# Side-chain swaps in a nanobody against a HIT domain-containing protein

The target was a HIT domain-containing protein from Pseudomonadota: MASINGFNLHERLAADTLSLGRSRLCELRLMNDSTWPWVILVPMRAGIGEIYQLDEADQQRLLWESSELSRGMMVLFAGDKMNVAALGNMVPQLHLHHIVRFEGDPAWPAPVWGKQAPVAYDDAGLARVREQLAPVVAKLQS

The starting nanobody, numbered sequentially rather than by an antibody scheme, was: QVQLVETGGGLVQPGGSLRLSCTASGFIFSEKHMTWYRQAPGKQRELVAVIDDDGDYTNYTDSVRGRFTISRDNTKNMVYLQMNSLKPEDTAVYYCNVKGGTSWGQGTQVTVSS

Backbone model:
Amino acid sequence: MASINGFNLHERLAADTLSLGRSRLCELRLMNDSTWPWVILVPMRAGIGEIYQLDEADQQRLLWESSELSRGMMVLFAGDKMNVAALGNMVPQLHLHHIVRFEGDPAWPAPVWGKQAPVAYDDAGLARVREQLAPVVAKLQS
Amino acid sequence: QVQLVETGGGLVQPGGSLRLSCTASGFIFSEKHMTWYRQAPGKQRELVAVIDDDGDYTNYTDSVRGRFTISRDNTKNMVYLQMNSLKPEDTAVYYCNVKGGTSWGQGTQVTVSS
Repeated sequence: MASINGFNLHERLAADTLSLGRSRLCELRLMNDSTWPWVILVPMRAGIGEIYQLDEADQQRLLWESSELSRGMMVLFAGDKMNVAALGNMVPQLHLHHIVRFEGDPAWPAPVWGKQAPVAYDDAGLARVREQLAPVVAKLQS
Repeated sequence: QVQLVETGGGLVQPGGSLRLSCTASGFIFSEKHMTWYRQAPGKQRELVAVIDDDGDYTNYTDSVRGRFTISRDNTKNMVYLQMNSLKPEDTAVYYCNVKGGTSWGQGTQVTVSS
């Protein structure tokens, strides 16, 4: 995909995730770890590493997209809690994680990082999770 | 003073259909996720279906997925459950509620029997 206004997805994000398409503001990425429903919003703005570097309209849009994604994922995956984080020490490009948590999941109650090796989606699992996410992905286009 | 009134239950043959309705008051309906539960005699109440506040997202317990459809009308403060391809194991009293709600209506009896 050609860049949009000089935006290019960071190579580490591209390597670790699968595309779910785009919203009005963000590249939507599925983390390739089937242990948790895990979607990352990456604002399609060049040179942005922190939320405060987005202009006010983009900050408001990002919050709406993050909130709507969270609302949809909690219902669609019957989650117990949503974890939302921007952790930029390794990948400085701004990316906002959204992870559905379940009581008793392999990392509960800790954050998911550092608990186990990722369990990649197989083809059937990927098809299913894409279908489950479709209603919220469509809503984010509006 | 939450009030939940379930209607639409009845006796139906296997393979039949019923549409349940729930009228809700005493809270801001359009801001709440709504859930249908059911309880068979001697069993614990189980979740059947959930719908978010806007009606954009739904989920179902596996035993009813593809057969039941939850919907809502925020202008009338109503939630519905369309039940198709009914089976004897669907026999139960059906209740609506907000997620996490502690006030219950009387429910509506659904009996699937030949």

All structures and binding effects here are computed estimates that experiments would have to confirm.

1. For the D56→G and Y57→Q variant, predicted affinity fell sharply relative to the starting design, our first baseline. In the binder's CDR2 loop, D56 had formed a salt bridge with target K139. Y57 had hydrogen-bonded to target E68 and lain against a helical surface including G72, V75, P135 and V136. The variant could not be placed reliably, perhaps because both anchors went at once.

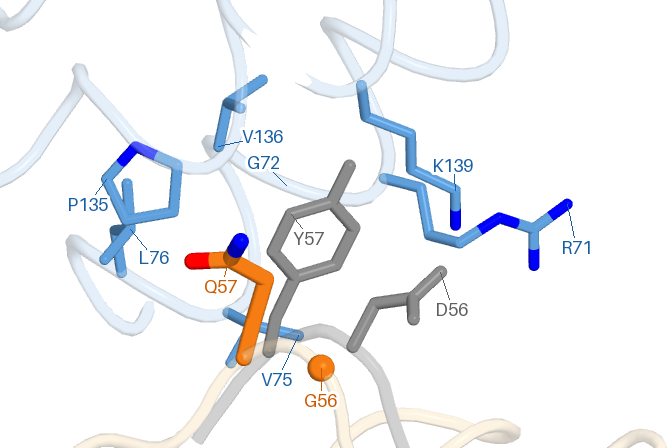
Y57→Q and D56→G, with old side chains in gray, new ones in orange, and target residues including V75 and K139 in blue. Dashes in these pictures mark polar contacts in a single prediction; the text follows the consensus of the predictions, so the two can differ.

2. The Y57→L and T102→G variant, modelled with the target, was seemingly a much weaker binder, with no dependable binding position. Binder T102, in CDR3, had made no lasting contact, so suspicion fell on the loss of tyrosine's ring and hydroxyl.

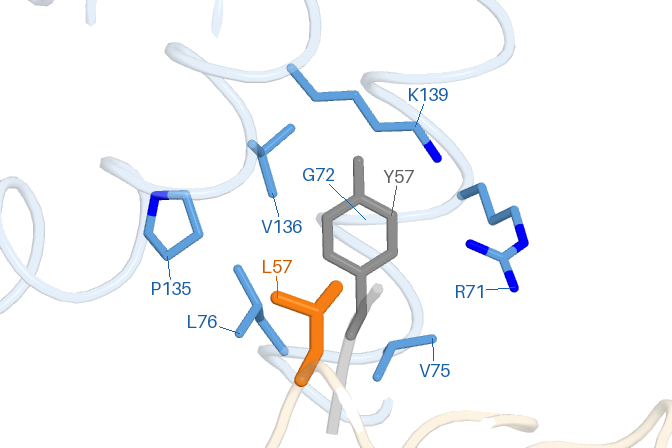
Y57→L beside target G72, V75, P135 and V136.

3. The binder bearing D53→Q and N59→V was predicted to stick far worse than the baseline. In CDR2, D53 had only grazed target R71, while N59 had hydrogen-bonded to the backbone of target V75. A valine side chain cannot make that bond, but no convincing complex emerged to show which swap mattered.

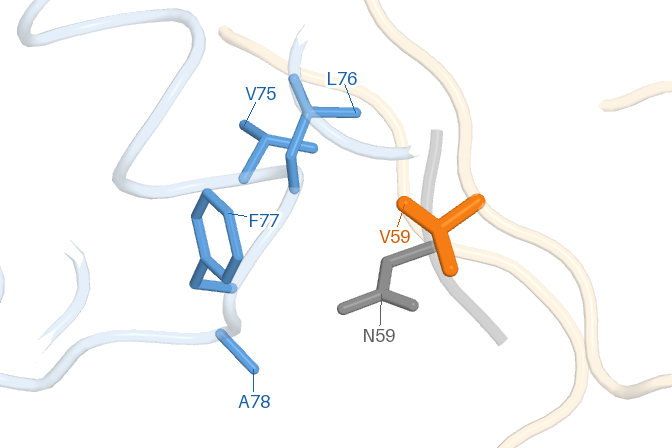
N59→V near target V75, L76, F77 and A78.

4. With D53→G and Y57→L, computed affinity dropped far below the baseline, and the binding geometry became uncertain. The binder had again lost its broadly contacting tyrosine, and glycine may also have loosened the loop.

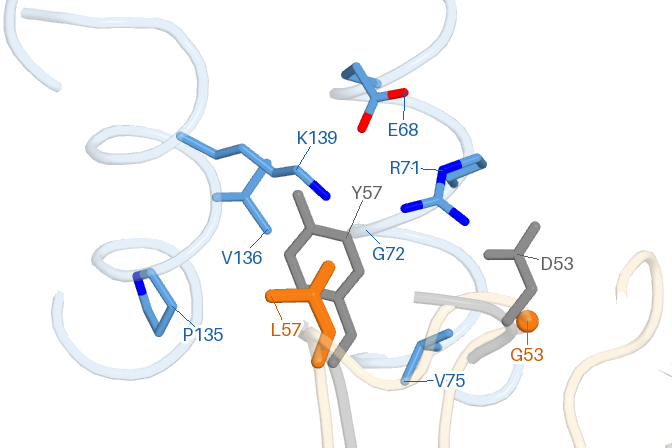
Y57→L and D53→G with target E68, R71 and V75.

5. The D54→R variant was modelled as a stronger binder and became the baseline. The aspartate, in CDR2, had held no steady contact, whereas arginine formed a salt bridge with target E68. That pairing apparently outweighed the nearby positive charges of target R71 and K139. Elsewhere, binder D52 settled against target R71, and binder K99 gained a hydrogen bond to the backbone of target G79.

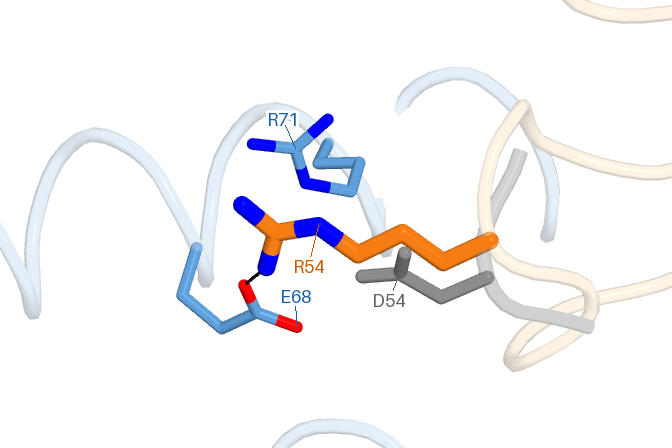
D54→R beside target E68 and R71.

6. The binder bearing K32→Y and D52→S was predicted to stick better than the baseline, and both swaps were kept. Position 32, in CDR1, made no lasting contact before or after, and S52 only brushed target R71, where aspartate had rested. Around them, binder H33 and V50 met target V75, and binder D56 gained a salt bridge with target R71. However, binder Y57 lost touch with R71, and N59 with V75. The benefit may have come from this rearrangement, though neither swap was tested alone.

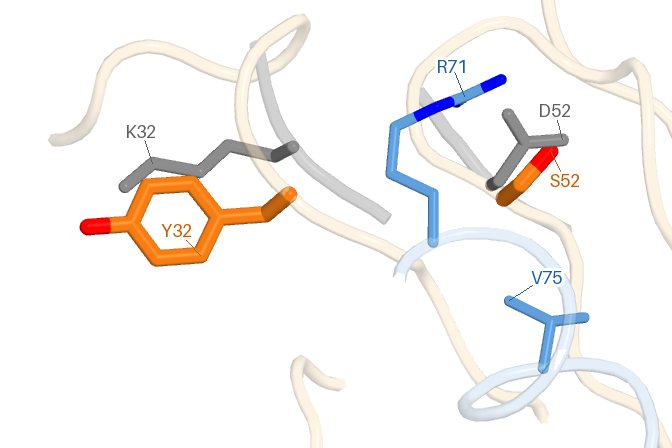
D52→S and K32→Y with target R71 and V75.

7. For the H33→M and G100→R variant, predicted affinity rose, making it the baseline. In CDR1, histidine had touched target V75, while methionine reached M74 as well, plausibly a good match of flexible, nonpolar side chain to nonpolar surface. Position 100, in CDR3, had no steady partner either way, though its contribution could not be excluded. Binder Y57 regained target R71, while binder K99 lost contacts along target A78 to D80.

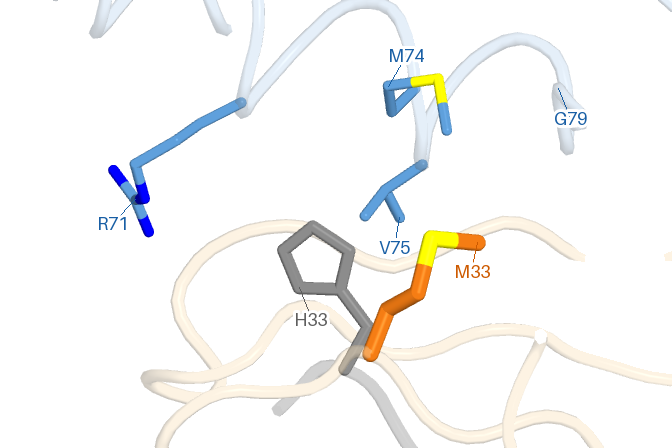
H33→M near target R71, M74, V75 and G79.

8. The Y57→L variant, modelled in the complex, appeared to bind far more weakly than the baseline. Tyrosine had spanned target E68, R71, G72, V75, P135 and V136, whereas leucine reached only V75 and offered no hydrogen bond to E68. This lone swap suggested that hydrophobicity was not enough without the ring's reach and polar tip.

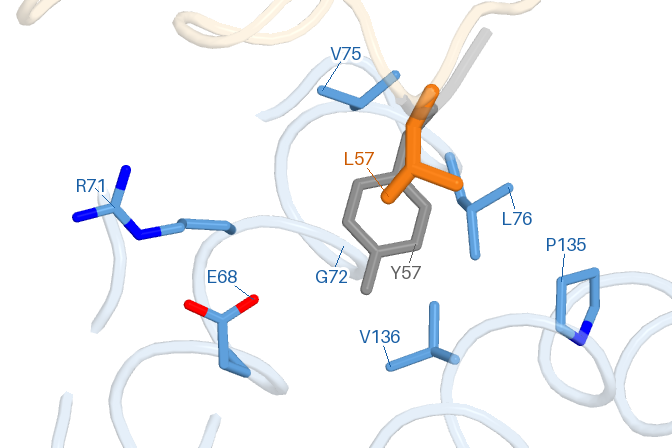
Y57→L among target E68, R71, V75, P135 and V136.

9. The binder bearing Y57→T and N59→V was expected to hold on far worse than the baseline. Threonine kept only target V75 of the tyrosine's partners. Valine touched target V75 and L76 but gave up the hydrogen bond that N59 by then made to the L76 backbone. Binder D56 also lost its bridge to target R71. Shrinking position 57 probably explained much of the decline.

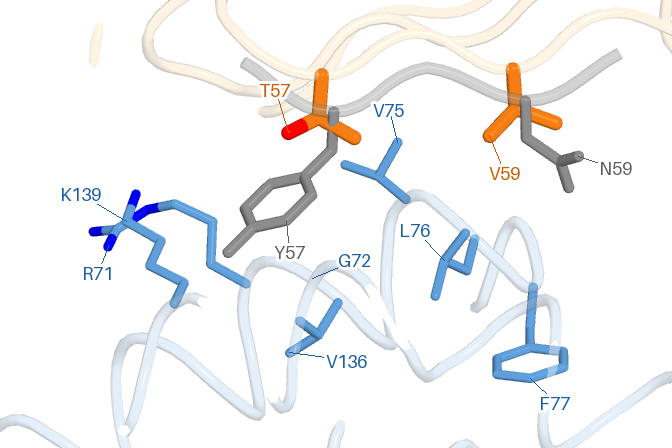
Y57→T and N59→V with target R71, V75 and L76.

10. With S52→R and Y57→W, computed affinity fell steeply from the baseline, and no trustworthy complex emerged. The binder's small S52 had sat against target V75. Arginine there might have been crowded, or repelled by target R71, while tryptophan was bulkier than tyrosine and lacked its hydroxyl.

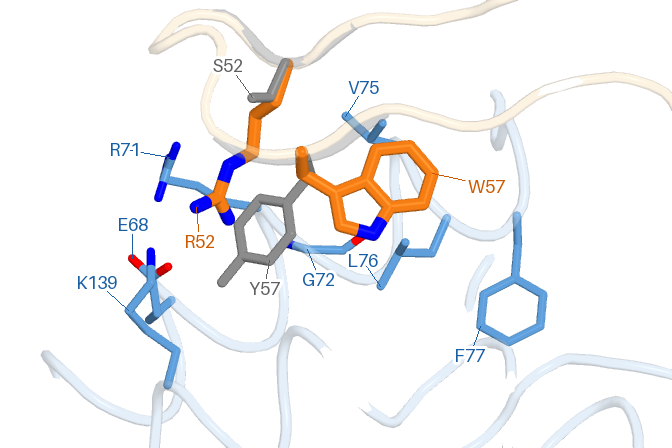
Y57→W and S52→R laid onto the baseline's pose, near target E68, R71 and V75.

11. The M33→W variant was modelled as a much weaker binder than the baseline. Tryptophan kept target M74 and V75 and added A78, while binder R100 gained contact with target D80 and a salt bridge with target E103. These contacts did not explain the loss, although the rigid ring may have strained the fit.

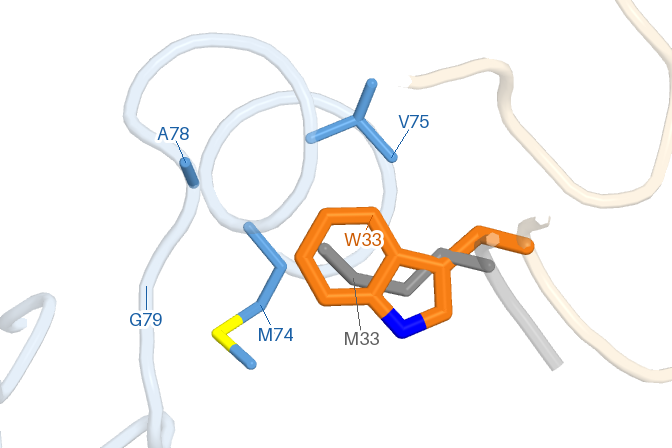
M33→W beside target M74, V75, A78 and G79.

12. The binder bearing I51→L and N59→S was predicted to stick better and took over as the baseline. Position 51, in CDR2, only skimmed target V75 with either side chain. Serine stayed against target L76 without asparagine's hydrogen bond, and binder S52 eased away from target V75. The contacts offered no clear reason for the gain.

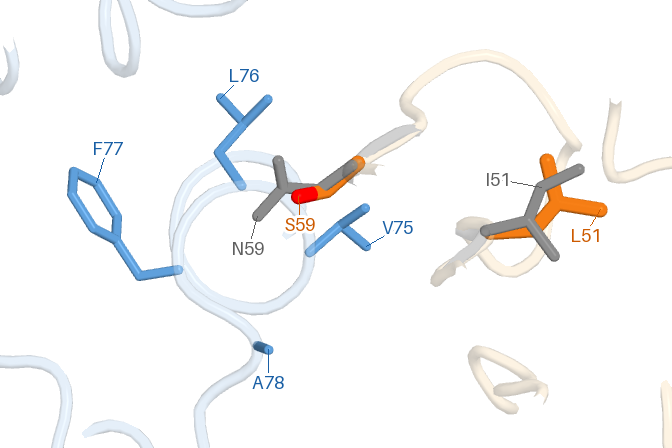
N59→S and I51→L with target V75, L76, F77 and A78.

13. For the V50→Y and L51→V variant, predicted affinity sank far below the baseline, with no reliable placement on the target. Binder V50, in CDR2, had rested directly on target V75, which L51 hardly reached. Tyrosine may have been too large for that space, though the neighbouring swap could also have reshaped the loop.

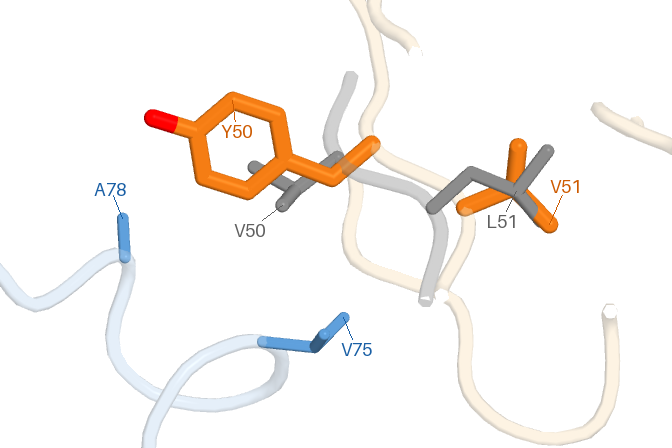
V50→Y and L51→V near target V75 and A78.

14. The L51→F and R54→L variant, modelled with the target, seemed a far weaker binder than the baseline and found no clear binding position. Leucine could not replace arginine's salt bridge with target E68. Phenylalanine also added bulk at a position with little target contact, so either swap could have hurt.

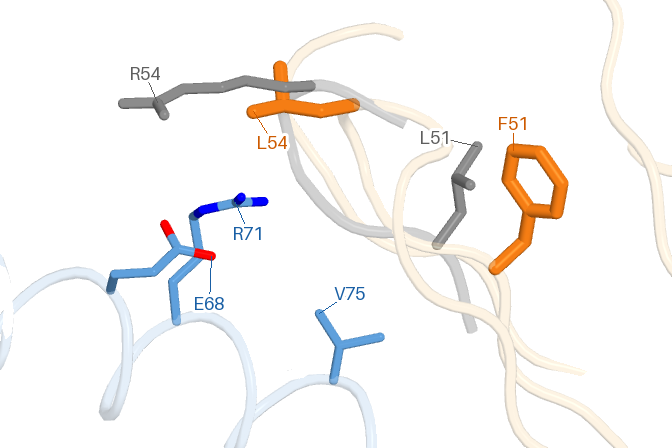
R54→L and L51→F with target E68, R71 and V75.

15. The binder bearing L51→Y and R54→K was computed to stick far worse than the baseline. Lysine lost the salt bridge with target E68 yet stayed against the like-charged target R71, and tyrosine found no steady partner. Arginine's longer reach and forked tip may have mattered beyond its charge, although the ring at binder position 51 was another possible cause.

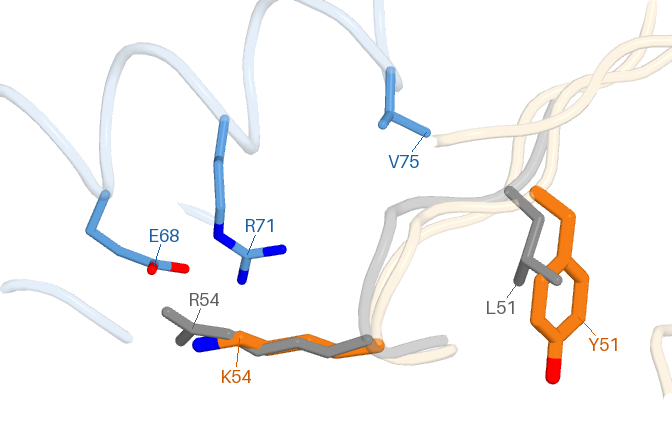
R54→K and L51→Y near target E68, R71 and V75.

16. With K99→M, predicted affinity fell relative to the baseline. This CDR3 lysine had formed a salt bridge with D80 in a target loop, whereas methionine leaned on target A78. New contacts from binder Y57 to target L76 and from binder R100 to target D80 apparently did not make up for the lost charge pair.

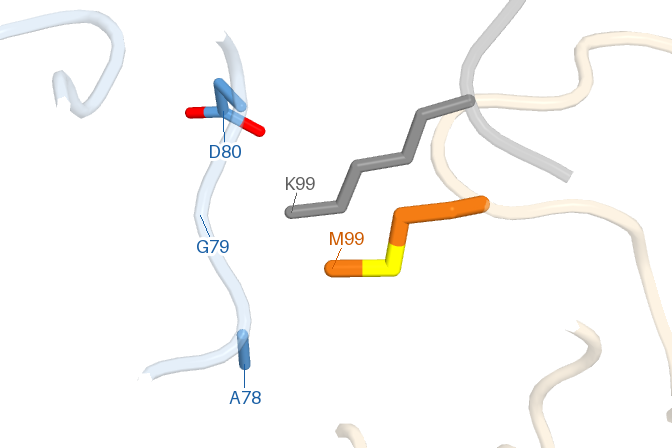
K99→M beside target A78, G79 and D80.

17. The V50→F and D53→Y variant was modelled as a much weaker binder than the baseline, and its position on the target was unresolved. Binder D53 had by then acquired a salt bridge with target R71, which tyrosine could not keep. Phenylalanine may also have crowded target V75, where valine had fitted.

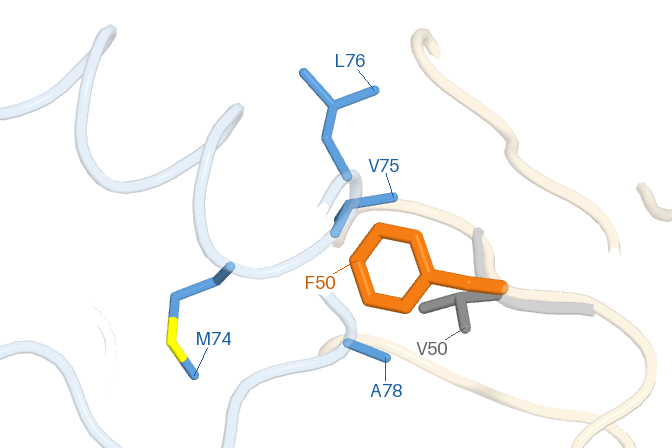
V50→F laid onto the baseline's pose, near target M74, V75, L76 and A78.

The best design was variant 12, predicted to bind far better than the start. It carried K32→Y, H33→M, I51→L, D52→S, D54→R, N59→S and G100→R, and its interface was modelled with confidence.

Its sequence was: QVQLVETGGGLVQPGGSLRLSCTASGFIFSEYMMTWYRQAPGKQRELVAVLSDRGDYTSYTDSVRGRFTISRDNTKNMVYLQMNSLKPEDTAVYYCNVKRGTSWGQGTQVTVSS

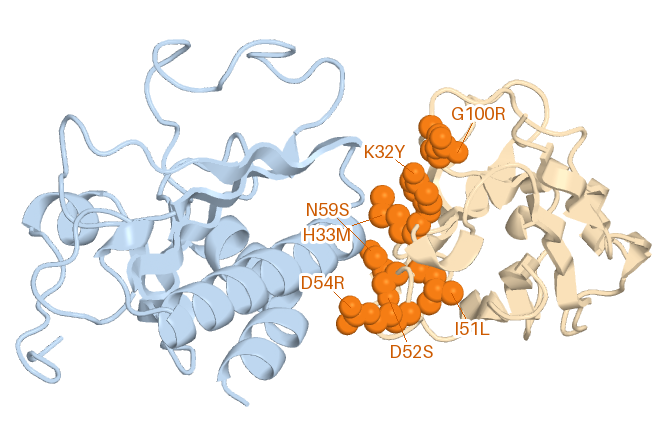
The whole final complex, with the target in pale blue, the binder in pale orange, and side chains that differ from the start as orange spheres.

The predictions favored a binder that covered the helical patch around target V75 and paired with the charges at its edge. At the centre was binder Y57, with its ring across the patch and a hydrogen bond to target E68. Every variant that replaced it fared far worse. Around it, modest side chains suited the surface: binder M33 on target M74 and V75, V50 on target V75, and S59 on target L76.

At the edge, the predictions favored arginine at binder position 54 for target E68 and lysine at 99 for target D80, each supported by a single swap. The binder's acidic D53 and D56 paired with target R71, and D56 also with target K139, though neither was tested alone.

The changes to avoid were replacing Y57, giving up those salt bridges and putting tryptophan at binder position 33. Aromatic rings at 50 or 51 also looked unfavorable, though only in paired swaps. Extra bulk and extra contacts were no guarantee of stronger predicted binding.